# Mutating a minibinder against the YeeJ Big-1 domain

The target is the Big-1 domain of the inverse autotransporter adhesin YeeJ from Escherichia coli O157:H7.

Target sequence: EISLAASKDPVIANNNDLTTLTATVADTEGNAIANSEVTFTLPEDVRANFTLGDGGKVVTDTEGKAKVTLKGTKAGAHTVTASMAGGKSEQLVVNFI

Starting binder sequence: NLVYSIFEELKEITLDDGTIITIYYTENKHQKRASLVFKNADKLSKDEIKKYVDEFVKYIKELFGDPSPPEIEYTGDGYVAVYVELQ

This is the structural model for those sequences.
């Protein structure tokens, strides 16, 4: 199980304003899964317009949370994907203005 | 007036001084917002920005009912963002 949230929505598309993306990873019973790598991506066609902190790769903490920053220059609704080994993923639309 | 016309028709204008003013409507599962965004606003005084904010709030109020008080964010690089929560 993986969920995905953003701390700020909308985000100003000025390449300075930040949102923090948090992926929360838990087993089917709701227990946090620590030390699992999560990869955050944006669609390939807009990827150059956005910057993810830590190269978009971070491991979950003891609460099962993986956090990266996101900023960018392209307005609009953009889909972020958080993915893990084994093909698990989750998506979130983040609005840039 | 010119501000109302632009907000109703274009959603984005560029002023003669290069300032770009855009209105966004955004929604997620927790909130609905209208935003007034200024780009290249280094040339505008705070009084000029306030004038546009007041007209924006009046416009939103007429369309959607009383919004939240506006929240103004100065993020640097000539950007100013003004947010209201919609019902």
């Amino acid at each position: 199980e993986i969920s995905l949230a953003a701390s700020k929505d909308p985000v100003i598309a000025n390449n300075n304003d930040l949102t923090t993306l948090t992926a929360t990873v838990a087993d089917t019973e709701g227990n946090a899964i620590a030390n699992s790598e999560v990869t955050f991506t944006l669609p390939e066609d807009v990827r150059a317009n956005f910057t993810l902190g830590d190269g978009g790769k971070v491991v979950t903490d003891t609460e099962g949370k993986a956090k990266v920053t996101l900023k960018g220059t392209k307005a609009g609704a953009h889909t972020v994907t958080a993915s893990m080994a084994g093909g698990k993923s989750e998506q979130l639309v983040v609005n840039f203005i | 007036n010119l501000v109302y016309s632009i907000f109703e028709e274009l959603k984005e204008i560029t002023l003669d001084d290069g300032t770009i003013i855009t209105i966004y409507y955004t929604e997620n599962k927790h909130q609905k917002r209208a935003s007034l965004v200024f780009k290249n606003a280094d040339k505008l005084s705070k009084d000029e920005i306030k004038k546009y904010v007041d007209e924006f709030v009046k416009y939103i109020k007429e369309l959607f009912g009383d919004p939240s008080p506006p929240e103004i964010e100065y993020t640097g690089d000539g950007y100013v963002a003004v947010y209201v929560e919609l019902q």

All structures and binding outcomes here are computer predictions, not measurements.

## The face of the binder's sheet

The first mutant carries Y83V. In the binder's fifth strand, Tyr83 hydrogen-bonds to target Lys8 and rests against target Pro10 and Ile97. Introduced into the binder, Y83V gives a predicted affinity that is severely compromised. No reliable bound arrangement emerges. Valine suits a strand, but it has no hydroxyl and is probably too short to reach these partners.

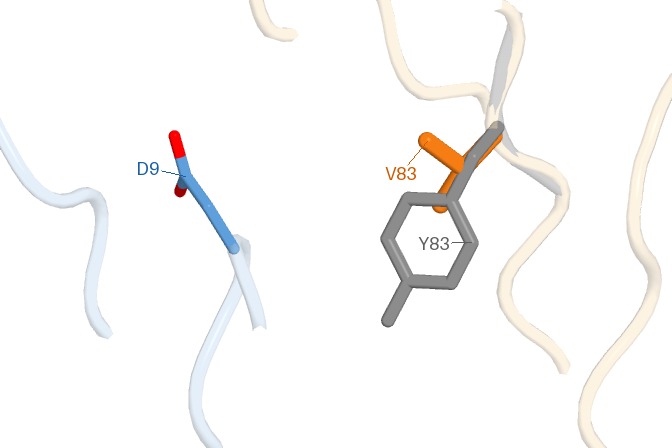
Y83V near target Asp9, with the old side chain in gray, the new one in orange and the target in blue. In every panel, a dashed line is a polar contact in that particular model; the text goes by what most predictions agree on, which may be fewer bonds.

T26Q changes a second-strand threonine that lies against target Asn95. With this mutation, the binder is predicted to hold the target far less firmly, and its placement becomes uncertain. Threonine's branched side chain favors strands, whereas the longer, more flexible glutamine may fit this spot poorly.

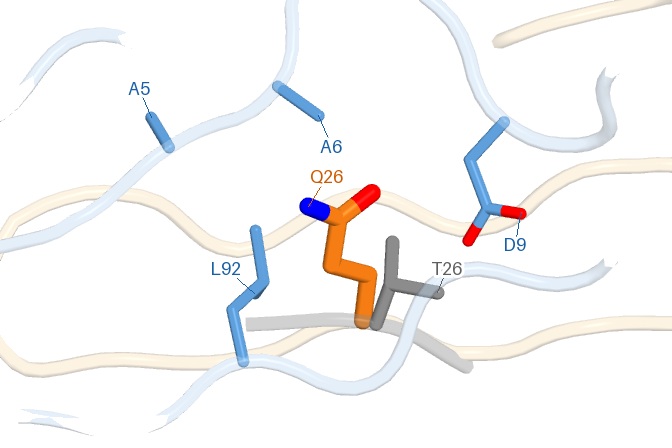
T26Q with target Ala5, Ala6, Asp9 and Leu92.

Y24F+T75S alters second-strand Tyr24, which contacts target Ala75 and Ile97, and loop residue Thr75, which contacts target Ile12. With this pair, computed binding comes out much weaker than for the parent sequence, and the complex is poorly defined. Only a hydroxyl and a methyl group are removed, but either loss, or both, could be responsible.

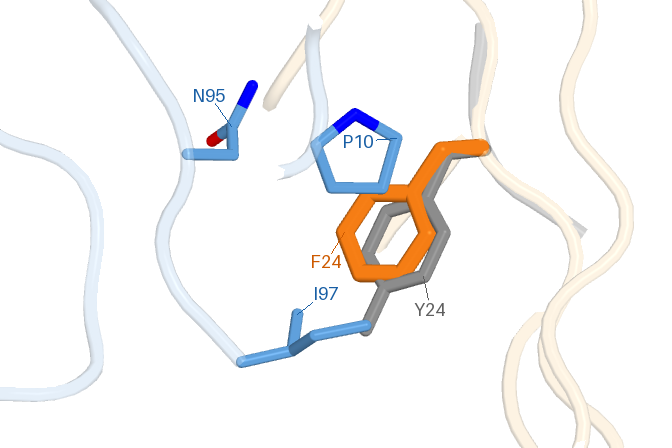
Y24F with target Pro10, Asn95 and Ile97.

Y79N replaces a fifth-strand ring that leans on target Ile12 and Asn14. In the binder, it gives a modelled affinity that is sharply reduced. No dependable docking remains, plausibly because a small polar amide cannot cover the nonpolar isoleucine as the ring does.

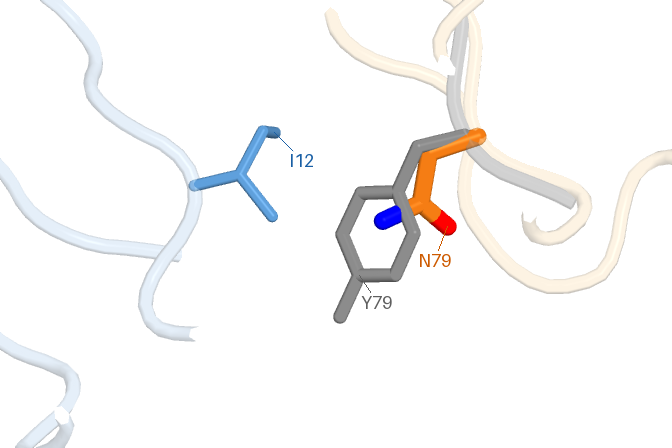
Y79N with target Ile12.

## The third strand, the helix and the loop around position 76

R33Y+G76S changes third-strand Arg33, which only grazes target Asp9 and Pro10, and loop residue Gly76, which has no lasting target contact. With both mutations, the binder is expected to grip the target much less firmly. It has no clear placement to explain why. A bulky ring might crowd the interface, or serine might restrict the loop.

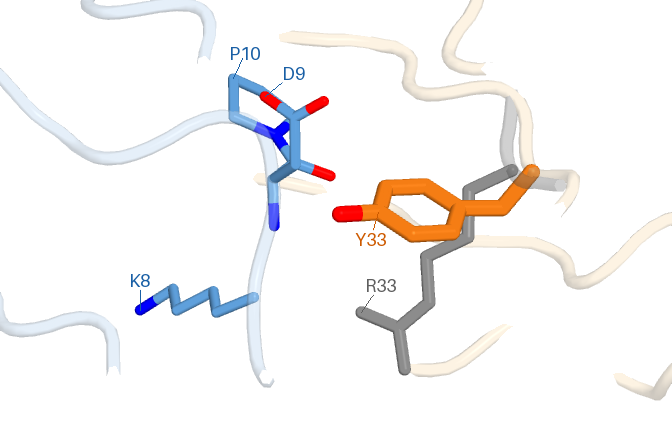
R33Y with target Lys8, Asp9 and Pro10.

K50D+G76D, still made on the starting design, replaces Lys50 in the binder's helix and the same loop glycine. Neither steadily touches the target. With this pair, predicted binding comes out stronger than for the parent sequence. Neither aspartate makes a steady contact, although binder Glu73 now rests on target Ile12. The contacts do not explain the gain directly or assign it to one mutation. This mutant becomes the parent sequence.

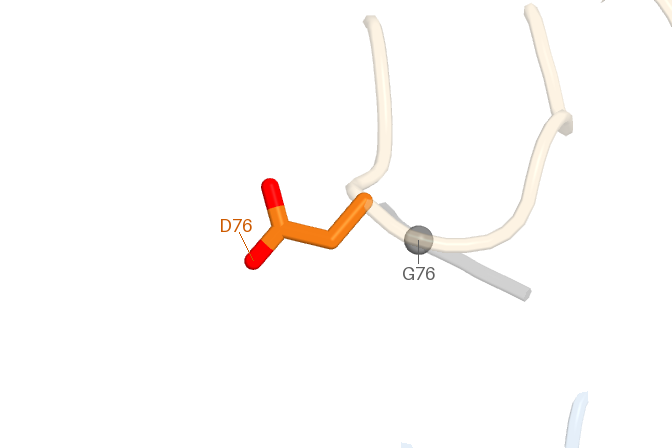
G76D, with no target residue close enough to draw.

## The fifth, fourth and second strands

Y79N is now made on the new parent sequence, where Tyr79 still lies against target Ile12 and Asn14. Introduced here, it gives a predicted affinity that is again badly compromised, with no trustworthy bound structure. The same result in two backgrounds suggests that this position needs nonpolar surface.

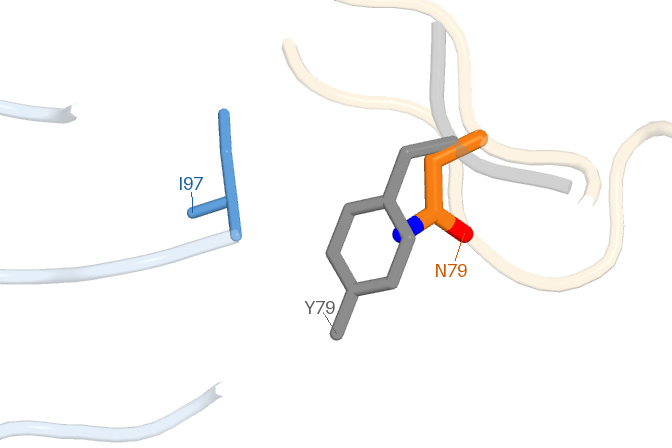
Y79N with target Ile97.

E73D shortens fourth-strand Glu73, which forms a salt bridge with target Lys8, touches target Ile12 and sits near the like charge of target Asp17. With E73D, the modelled binder holds the target far less firmly and cannot be placed with confidence. Aspartate keeps the charge but is one methylene shorter, so reach probably matters for the salt bridge, the packing or both.

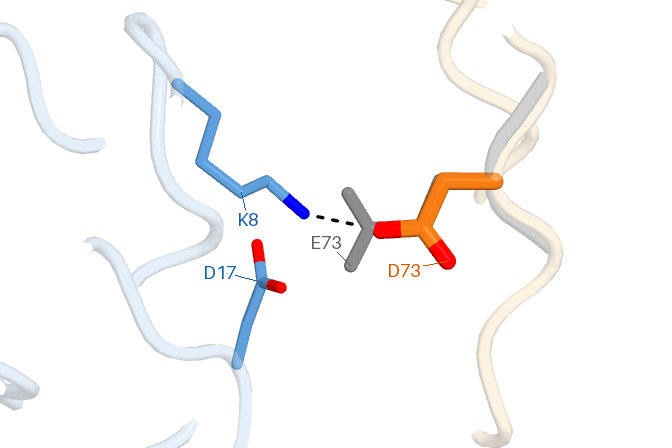
E73D with target Lys8 and Asp17.

E27Q neutralizes second-strand Glu27, which makes a backbone hydrogen bond with target Asn95. With E27Q, computed binding comes out far stronger than for the parent sequence. Gln27 only brushes that asparagine, but binder Ser5 now meets target Val93, and binder Phe7 meets target Gly76 and Ala77. Removing a negative charge may let the binder settle more easily against this acidic target. The mutation is carried forward.

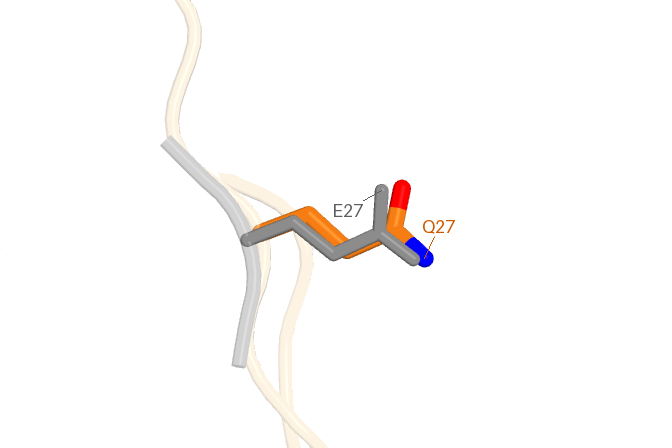
E27Q, with no target residue near enough to show.

## Contacts along the target's Ser7 to Asp17 stretch

K46E+T75P+D76G changes helix residue Lys46 and two loop residues, restoring glycine at position 76. Binder Thr75 by now only skims target Ile12 and Asn14, while Lys46 and Asp76 have no steady partners. Together, the three mutations give a predicted affinity that is improved.

The binder shifts on the target. Its Pro75 nestles against target Ile12 and Asp17 and makes backbone hydrogen bonds with target Asn14 and Asn16, both of which its Gly76 lightly touches. Binder Val3 gains contact with target Gln91, Leu92 and Val93, while binder Phe7 leaves target Gly76 and Ala77, and binder Thr26 leaves target Asn95. A rigid proline beside a flexible glycine may shape the loop to fit, though no mutant isolates either effect. All three mutations enter the parent sequence.

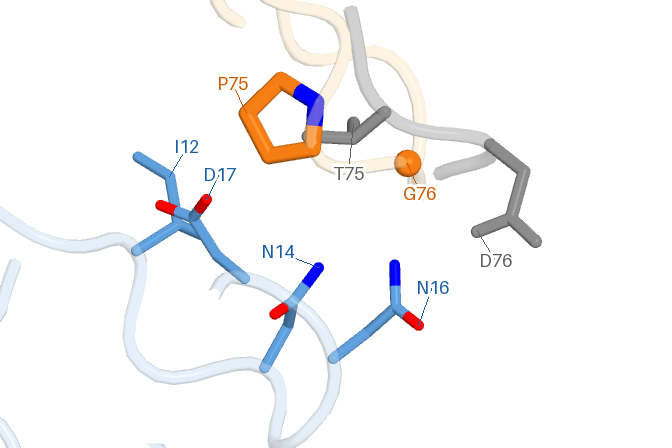
T75P+D76G with target Ile12, Asn14, Asn16 and Asp17.

Y24I+R33N replaces Tyr24, which rests on target Ile97, and Arg33, which now hydrogen-bonds to the backbone of target Ala6 and Ser7 and lies along target Lys8. With this pair, the binder is predicted to hold the target much more loosely, and no convincing complex forms. Asparagine probably lacks arginine's reach, and isoleucine may replace the ring poorly, but their effects cannot be separated.

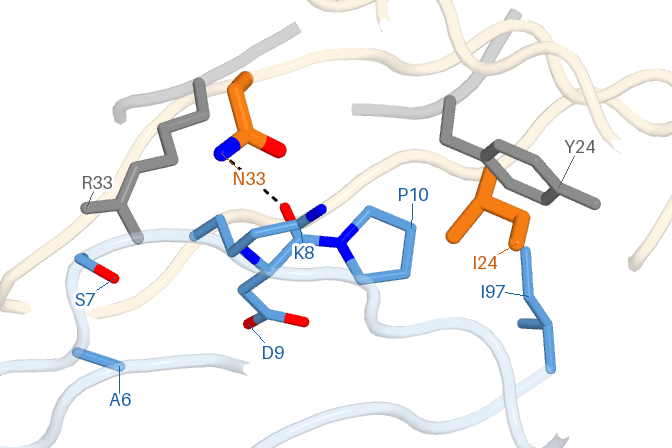
Y24I+R33N with target Ala6, Ser7, Lys8, Asp9, Pro10 and Ile97.

## Binder loops outside the contact surface

D17N neutralizes the binder's own Asp17, a loop residue without a steady target partner. With D17N, modelled binding comes out about equal to that of the parent sequence. Asn17 is likewise unengaged, which probably explains the tolerance, although binder Arg33 stops resting on target Lys8. The mutation is not kept.

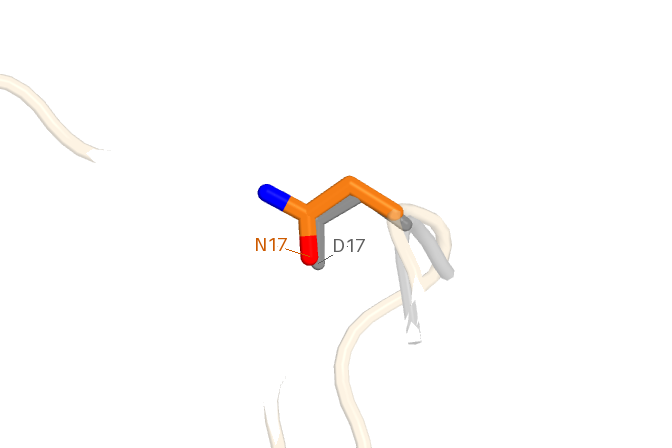
D17N, with no target residue close enough to draw.

L2S changes Leu2, near the binder's amino terminus and also without lasting target contact. Introduced into the binder, it gives an expected affinity that is essentially conserved. Ser2 finds no steady partner, binder Val3 loses target Leu92, and binder Arg33 loses target Lys8. Those two packing contacts appear dispensable here. The parent sequence stays unchanged.

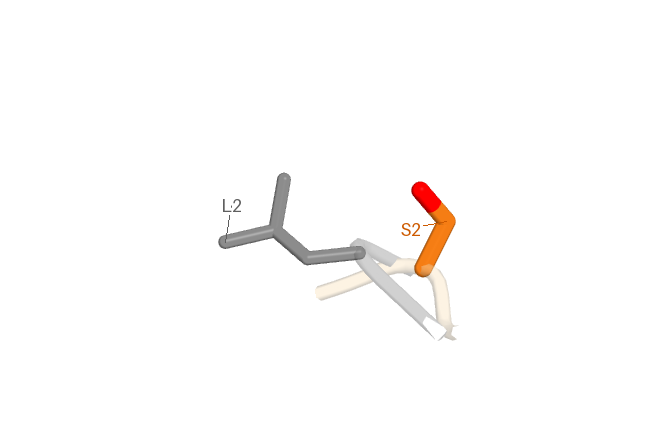
L2S, with no target residue near enough to show.

## Around the target's Ser7 and Asn14

R33L+D77R replaces the arginine that bonds to the backbone of target Ala6 and Ser7, along with loop residue Asp77, which hydrogen-bonds to target Asn14. With these mutations, the binder is predicted to hold the target less firmly. Leu33 lies against target Lys8 and Asp9, Arg77 has no steady partner, and binder Val3 loses target Leu92. Binder Tyr24 and His30 gain contact with target Pro10 and Ser3, respectively, and binder Thr26 hydrogen-bonds to target Asp9. These additions apparently fail to offset the hydrogen bonds lost at the two mutated positions.

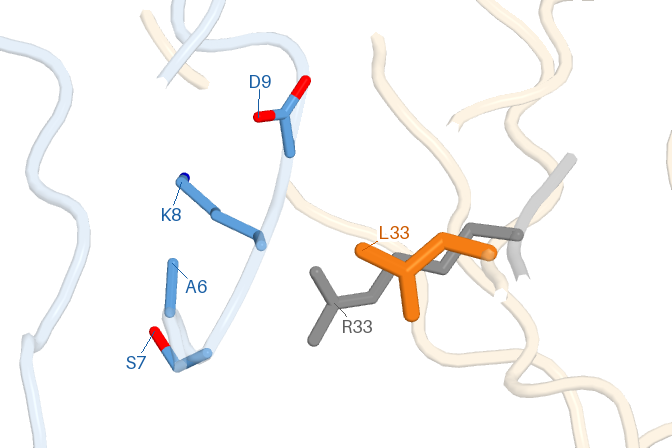
R33L with target Ala6, Ser7, Lys8 and Asp9.

G76N+Y79V changes binder Gly76, which grazes target Asn14 and Asn16, and Tyr79, which covers target Ile12. With this pair, computed binding comes out weaker than for the parent sequence. Val79 still contacts target Ile12 and Asn76 brushes target Asn14, but binder Asp77 loses its hydrogen bond to that residue. Valine may preserve nonpolar packing that asparagine at position 79 cannot, while either the smaller side chain or the loss of glycine could disturb the loop.

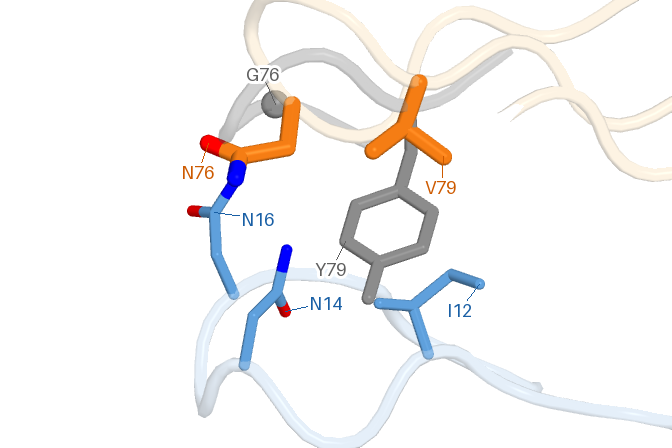
G76N+Y79V with target Ile12, Asn14 and Asn16.

## The whole interface

The best design is the K46E+T75P+D76G mutant, which differs from the start by E27Q+K46E+K50D+T75P. It is predicted to bind far better than the starting design, and its interface is modelled with confidence.

Final binder sequence: NLVYSIFEELKEITLDDGTIITIYYTQNKHQKRASLVFKNADKLSEDEIDKYVDEFVKYIKELFGDPSPPEIEYPGDGYVAVYVELQ

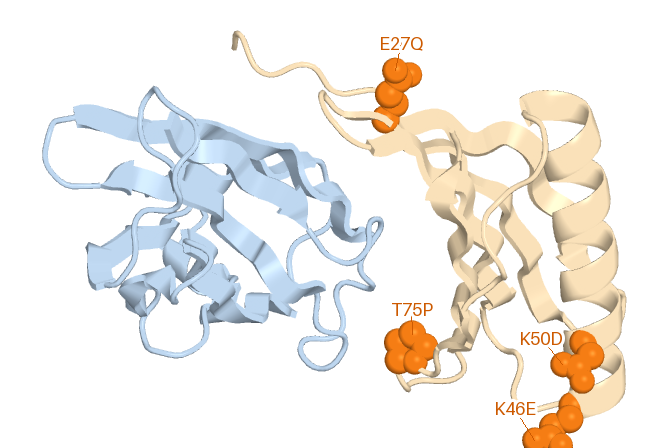
The final complex, with the target in pale blue, the binder in pale orange and side chains that differ from the start as orange spheres.

The predictions favor a binder sheet that covers the target's nonpolar Pro10, Ile12 and Ile97 with aromatic and aliphatic side chains, here Phe7, Tyr24, Val37, Tyr79 and Tyr83. Binder Val3, Ser5 and Asn28 extend the contact along target Gln91 to Val93, and a compact Thr26 meets target Asp9.

Around this core, they favor long charged side chains on the binder: Glu73 for target Lys8, Lys29 for target Glu90, and Arg33 for the backbone of target Ala6 and Ser7. They also favor neutral glutamine over glutamate at binder position 27, and a loop of Pro75, Gly76 and Asp77 facing target Asn14 and its neighbors.

The clearest changes to avoid are valine at binder position 83, asparagine at 79, glutamine at 26 and aspartate at 73. Replacing binder Tyr24, Arg33 or Asp77 also looks unfavorable in the predictions, although that evidence comes only from paired mutations.